Side-chain replacements in a minibinder against YwnH

The target is the phosphinothricin acetyltransferase YwnH from Pseudomonadota.

Target sequence: MKIRTVTPQDAEALTQLLNDVIGAGGTTALETPLTPAEFSEWFISGSTALSCQVAEVDGLLVGFQALSADDALPPDTADIATFSRLSPKVRGVGSALFPATLAAAKSHGFKHINATIRADNVGGLAYYHKMGFRDYDRLPQVPLSDGTPIDRIKKRFSL

Starting binder sequence: ELRIDVDDENREVLEENLPRVLEIALARAAERDLRLVRVEALQFGGGETVFTFELRDPDSDDEDDYIYLFIFLVDGDRIEVFDLDR

Backbone model:
Amino acid sequence: MKIRTVTPQDAEALTQLLNDVIGAGGTTALETPLTPAEFSEWFISGSTALSCQVAEVDGLLVGFQALSADDALPPDTADIATFSRLSPKVRGVGSALFPATLAAAKSHGFKHINATIRADNVGGLAYYHKMGFRDYDRLPQVPLSDGTPIDRIKKRFSL
Amino acid sequence: ELRIDVDDENREVLEENLPRVLEIALARAAERDLRLVRVEALQFGGGETVFTFELRDPDSDDEDDYIYLFIFLVDGDRIEVFDLDR
Repeated sequence: MKIRTVTPQDAEALTQLLNDVIGAGGTTALETPLTPAEFSEWFISGSTALSCQVAEVDGLLVGFQALSADDALPPDTADIATFSRLSPKVRGVGSALFPATLAAAKSHGFKHINATIRADNVGGLAYYHKMGFRDYDRLPQVPLSDGTPIDRIKKRFSL
Repeated sequence: ELRIDVDDENREVLEENLPRVLEIALARAAERDLRLVRVEALQFGGGETVFTFELRDPDSDDEDDYIYLFIFLVDGDRIEVFDLDR
């Protein structure tokens, strides 16, 4: 498995990867597919895009992990998002990505990395805990587009 | 004992550096009353290598009760450790 920084040429493949995860539901809080232009703005070239690390196996993009600035967080805290390909499923994508994202957070001088996870995303909660994130806040009863209330768990990694 | 889980392309860097990073990982695990159970190494951009250790509570019977410790080797020489709060 190869880990590298994203390039603009990755936008189409990563957008498709992300939109497949959005379409499957049950994990991400994102409910609307992105265009490649929106993906590039959010994760690659936009003013809040701090890092986007990509995992690939034999030329196939199998996941990405983004670090972004967020005005709703303390200025010493960056926000993280992690996505892996649904088919084919590759093990260890998130674990391989996080060291590169952690190095990027360190180089920017952040003291914390925030992850906000749907409370019903059992895999995401377990993933961030295993990476060293710990719970520090909870957003109660955040409705999905269909009205279903789901808590969001905030976890934090300290550098 | 400690399991080694590494791709062929990362095997040499793991084998050359494991004694150094293992000593540090054992000390950090001991501080937290955890046991090392697995290690892997991954080379990534900028001349950095990460050693990822899986740590378990020896008294836990929960298969999913493990965490990772990351040890970075930078430019083949400098070591940086990210301690986990447990």

All structures and binding outcomes described here were computed, and none was measured.

1. I67D, in the binder's third strand, gave weaker predicted binding than the starting design, which remained the current lead. Ile67 had rested against target Lys130, whereas the aspartate variant could not be placed with confidence. Any attraction to the lysine apparently failed to repay the loss of a nonpolar side chain well suited to a strand.

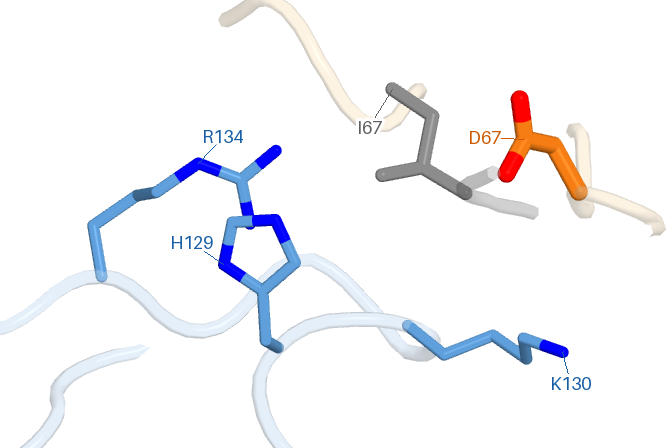
I67D, with the old side chain in gray, the new one in orange, and target His129, Lys130 and Arg134 in blue. In every panel, a dashed line is a polar contact in that particular model; the text goes by what most predictions agree on, which may be fewer bonds.

2. L42W, in the first strand, left predicted binding about the same and was not kept. Leu42 had only grazed target Ile3 and Ala96, while tryptophan settled against both and reached Pro99. Covering more of this nonpolar patch brought no evident gain.

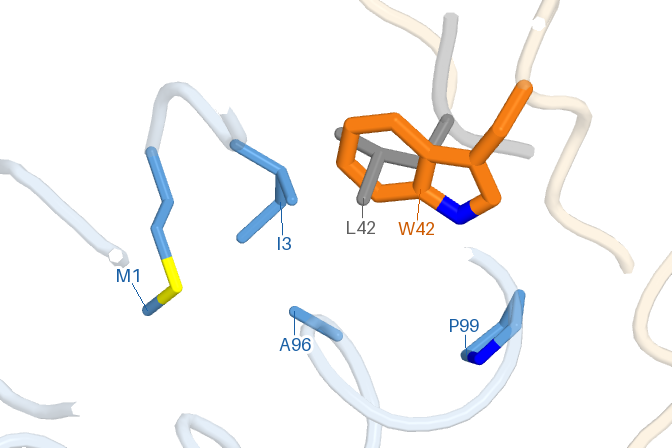
L42W beside target Met1, Ile3, Ala96 and Pro99.

3. Y66E, in a binder loop, was strongly disfavored by the calculation. Tyr66 had lain against target Lys130, and no reliable binding arrangement emerged with glutamate. An aromatic ring can cover the hydrocarbon stem of a lysine, which may have mattered more here than offering an opposite charge.

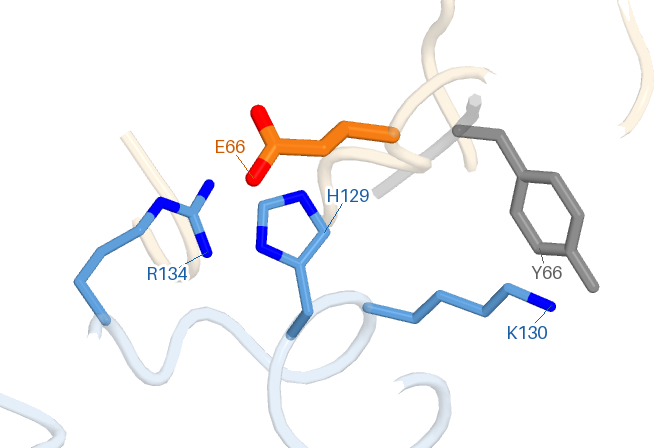
Y66E overlaid on the earlier design's pose, near target His129, Lys130 and Arg134.

4. Y68D, in the third strand, made a far poorer predicted binder. Tyr68 had touched target Ser95 and Met131, and its backbone had hydrogen-bonded to that of Lys130. The variant's position was uncertain, but a short, charged aspartate was probably a poor neighbor for methionine and a poor support for the strand.

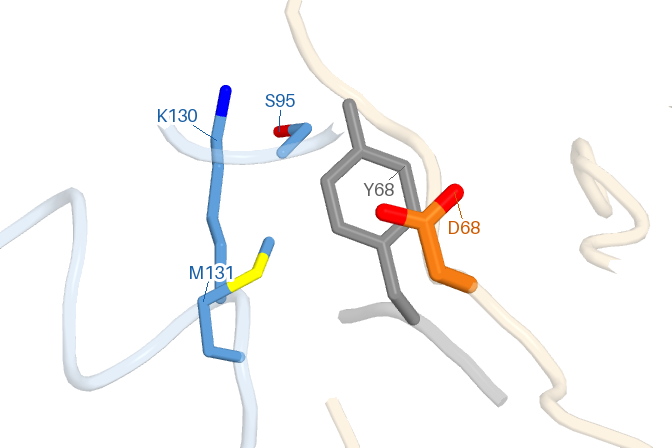
Y68D with target Ser95, Lys130 and Met131.

5. F82E, in the fourth strand, was expected to reduce affinity sharply. Phe82 had nestled among target Leu102, Lys106, Phe157 and Leu159, and the glutamate variant yielded no convincing complex. Burying a charge in these largely nonpolar surroundings was likely costly, even with a lysine nearby.

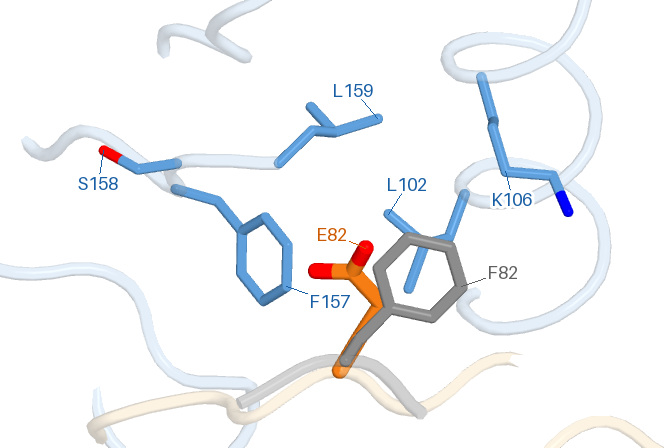
F82E overlaid on the earlier design's pose, among target Leu102, Lys106, Phe157, Ser158 and Leu159.

6. E80D, also in the fourth strand, was computed to be roughly neutral, so the current lead kept Glu80. Both acids formed a salt bridge with target Lys106, suggesting that this pairing could tolerate a shorter side chain.

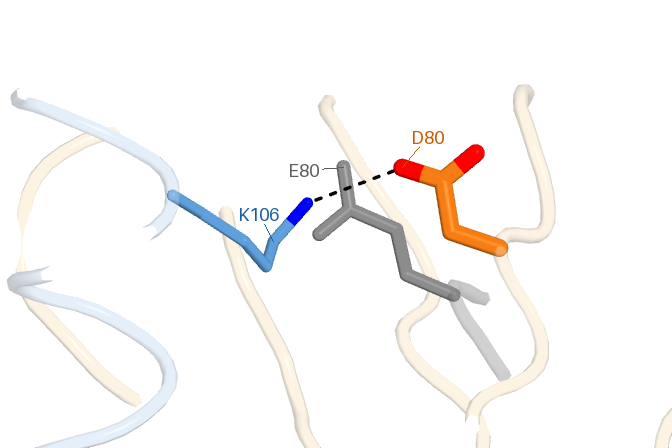
E80D next to target Lys106.

7. With F44W, in the first strand, predicted binding was much weaker. Phe44 had sat against Pro99, Ala100 and Ala103 on a target helix, but the tryptophan variant had no dependable placement. Such small target side chains let a binder approach closely, perhaps leaving too little room for a larger ring system.

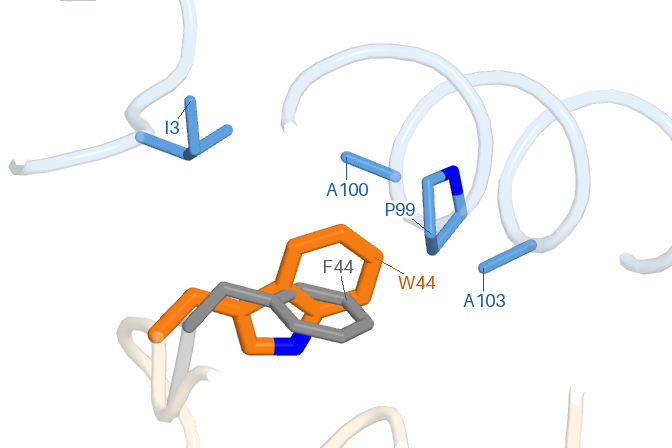
F44W overlaid on the earlier design's pose, with target Ile3, Pro99, Ala100 and Ala103.

8. E80F was computed to be unfavorable. It removed the fourth-strand acid that had paired with target Lys106, and the resulting complex was uncertain. Since aspartate had been tolerated here, the lost negative charge was the likeliest cause.

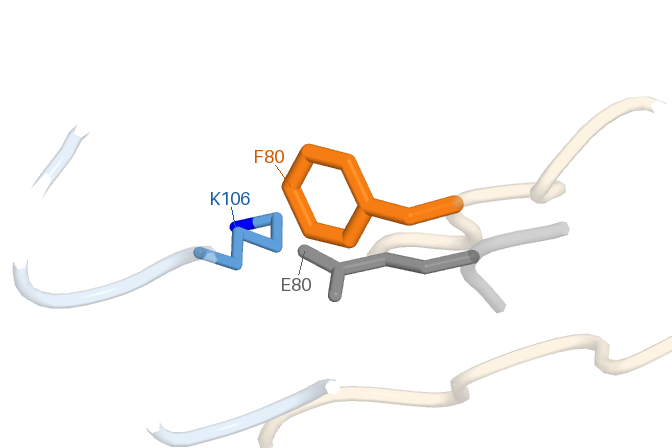
E80F beside target Lys106.

9. I67K produced a much poorer predicted binder than the current lead. Where the third-strand isoleucine had met target Lys130, no trustworthy contacts could be assigned to the new lysine. Repulsion may have contributed, but aspartate had also fared poorly, so the broader inference was that neither charge could stand in for isoleucine.

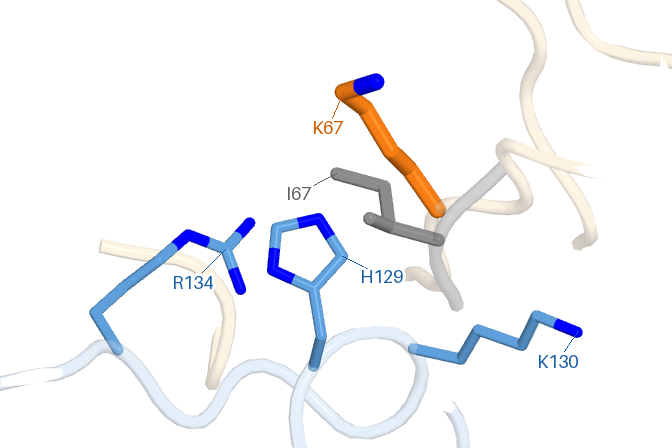
I67K overlaid on the earlier design's pose, near target His129, Lys130 and Arg134.

10. The calculation heavily disfavored F70I, in the third strand. Phe70 had occupied a hydrophobic patch formed by target Phe98, Pro99, Leu102 and Met131, and the variant found no well-defined fit. Isoleucine is also nonpolar, so the site seemed to need the reach or flat face of an aromatic ring.

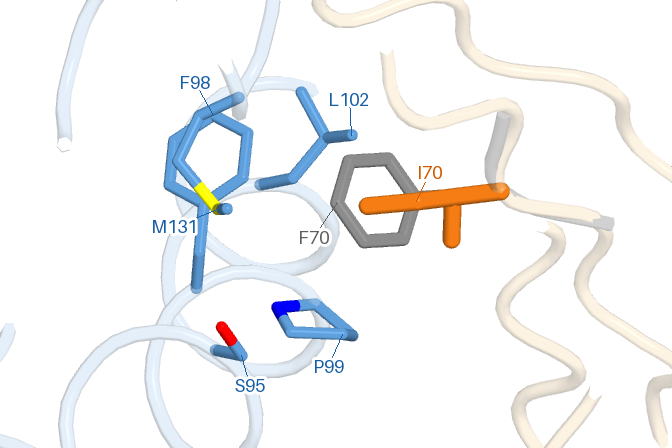
F70I overlaid on the earlier design's pose, with target Ser95, Phe98, Pro99, Leu102 and Met131.

11. F82W was expected to reduce affinity, and the starting design remained the current lead. The fourth-strand phenylalanine had fitted against target Leu102, Lys106, Phe157 and Leu159, while tryptophan's contacts were left in doubt. Taken with F82E, this suggested a site that preferred a nonpolar group of limited size.

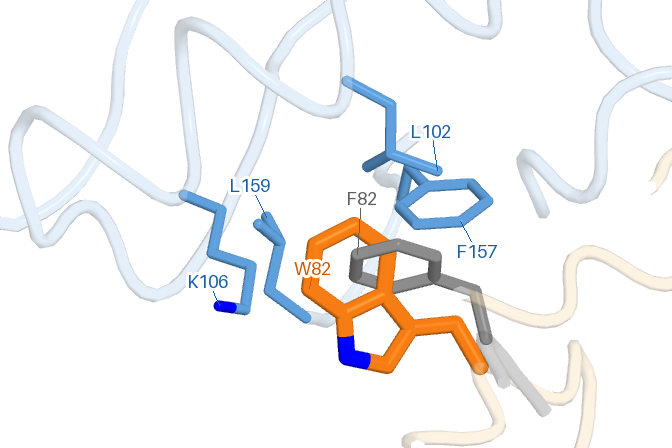
F82W among target Leu102, Lys106, Phe157 and Leu159.

12. F70W gave stronger predicted binding and became the current lead. Tryptophan kept the third strand's contacts with target Phe98, Pro99, Leu102 and Met131 and extended to Phe157, plausibly filling the patch more completely. Elsewhere, binder Tyr66 gained a backbone hydrogen bond to target Lys130, binder Tyr68 gained a hydrogen bond to target Ser95, and binder Leu84 met target Gly132. Meanwhile, target Lys130 lost its packing with binder Ile67 and its backbone bond with binder Tyr68. The benefit may therefore have come partly from a shift across the interface.

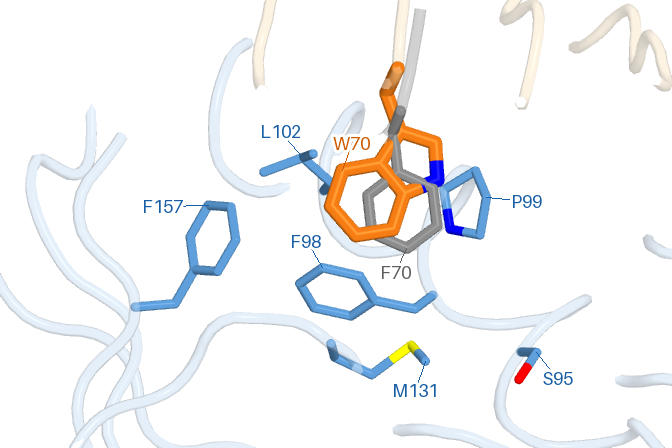
F70W with target Ser95, Phe98, Pro99, Leu102, Met131 and Phe157.

13. Y68W, on the same strand, was a poorer predicted binder than the current lead. Tyr68 had hydrogen-bonded to target Ser95 and leaned on Lys130 and Met131, but tryptophan retained only the Met131 contact. Binder Tyr66 also lost its backbone bond to target Lys130. Tyrosine's combination of a modest ring and a hydroxyl appeared to suit this partly polar spot.

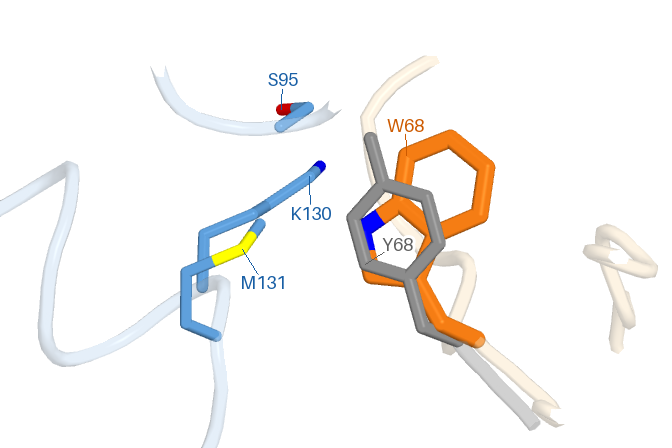
Y68W beside target Ser95, Lys130 and Met131.

14. Y66E, now made alongside Trp70, was again computed to be highly unfavorable. The loop tyrosine had both pressed against target Lys130 and made a backbone hydrogen bond to it, and no credible complex was found with glutamate. The repeated result supported the inference that the ring itself mattered.

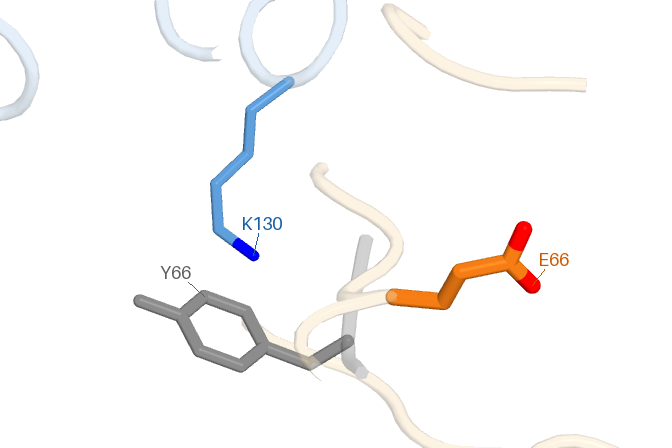
Y66E overlaid on the earlier design's pose, next to target Lys130.

15. Predicted binding was weaker with D64W, a loop replacement. Tryptophan preserved Asp64's backbone hydrogen bond to target Lys130, so that contact did not explain the result. The cause may have been indirect, since binder Glu48 lost its salt bridge with target Lys106 and binder Tyr68 lost its hydrogen bond to target Ser95.

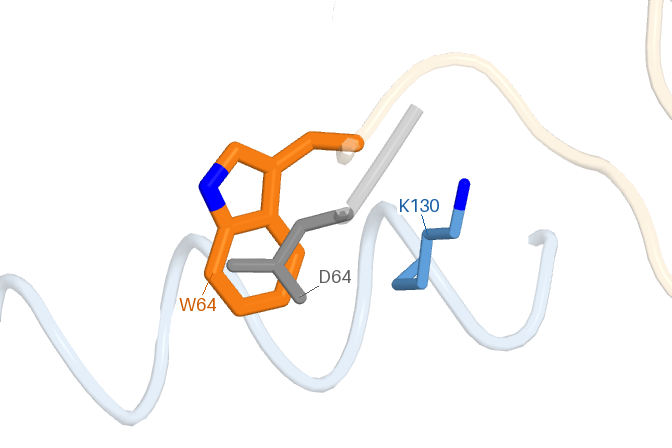
D64W near target Lys130.

16. L84E, in the loop near the binder's C-terminus, was expected to reduce affinity greatly. Leu84 had lain against target Met131 and Gly132, and the variant could not be positioned reliably. A carboxylate there may have had to shed water without finding a compensating partner.

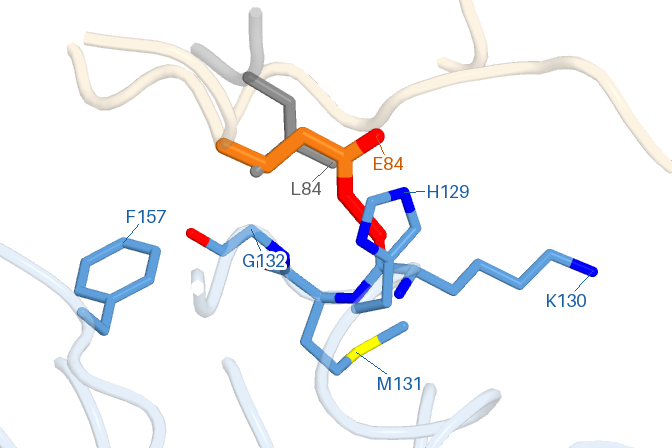
L84E with target His129, Lys130, Met131, Gly132 and Phe157.

17. F44L was favored by the calculation and joined Trp70 in the current lead. By this stage the first-strand phenylalanine had been resting on target Ala103, and leucine sat against Ala100 instead. That exchange alone did not account for the gain, but together with F44W it suggested that less bulk fitted this helix face better.

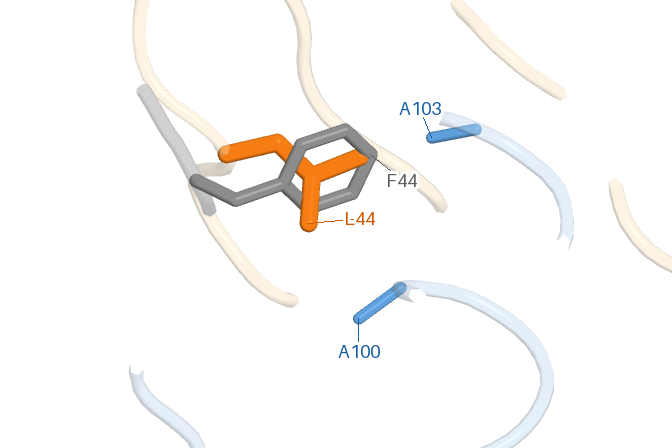
F44L beside target Ala100 and Ala103.

18. L84A made a far better predicted binder and was carried forward. Alanine kept the contact with target Met131, gave up the one with Gly132, and gained a backbone hydrogen bond to Arg134. A small, uncharged side chain may have let the loop's backbone approach in a way that leucine and glutamate did not.

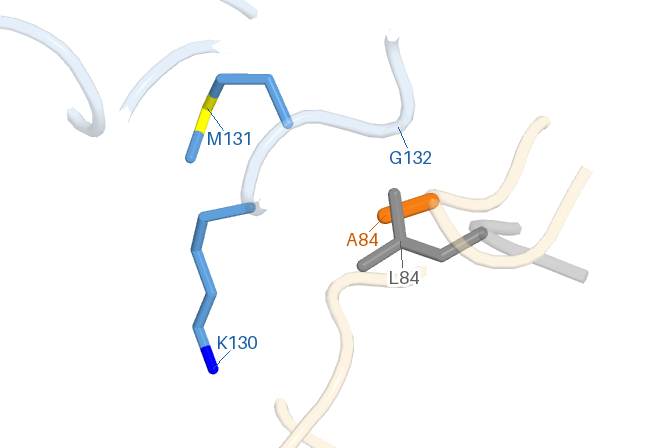
L84A with target Lys130, Met131 and Gly132.

The best design overall combined F44L, F70W and L84A. Its predicted binding was far stronger than that of the starting design, and its interface was modelled with confidence.

Final binder sequence: ELRIDVDDENREVLEENLPRVLEIALARAAERDLRLVRVEALQLGGGETVFTFELRDPDSDDEDDYIYLWIFLVDGDRIEVFDADR

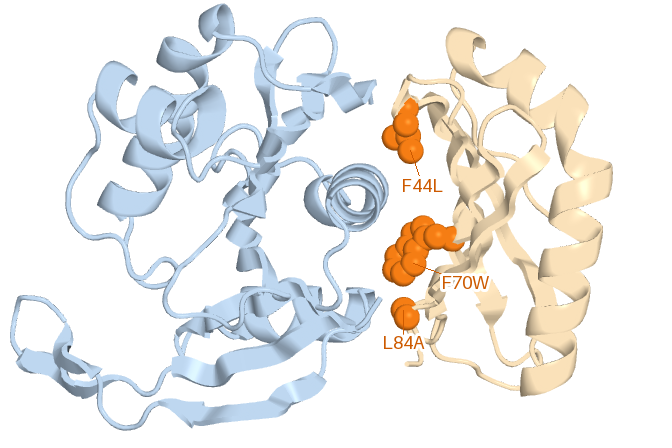
The whole final complex, with the target in pale blue, the binder in pale orange, and side chains that differ from the start as orange spheres.

Against this target, the predictions favored binder strands presenting aromatic side chains to a mostly hydrophobic surface. Binder position 70 did best with tryptophan, spanning target Phe98, Pro99, Leu102, Met131 and Phe157. Position 82 preferred phenylalanine against target Leu102, Lys106, Phe157 and Leu159. Binder Phe72, which was never varied, also covered target Leu102, Ala103 and Lys106. Tyrosine was favored at binder position 66, on target Lys130, and at position 68, where it also bonded to target Ser95.

Around that center, the predictions favored restraint in size: leucine at binder position 44, facing target Ala100, and alanine at position 84, with its backbone bond to target Arg134. Either acid served at binder position 80 opposite target Lys106, and aspartate was preferred to tryptophan at binder position 64. The replacements to avoid in the binder were acids at 66, 68, 82 and 84, either charge at 67, isoleucine at 70, phenylalanine at 80, and tryptophan at 44, 64, 68 and 82.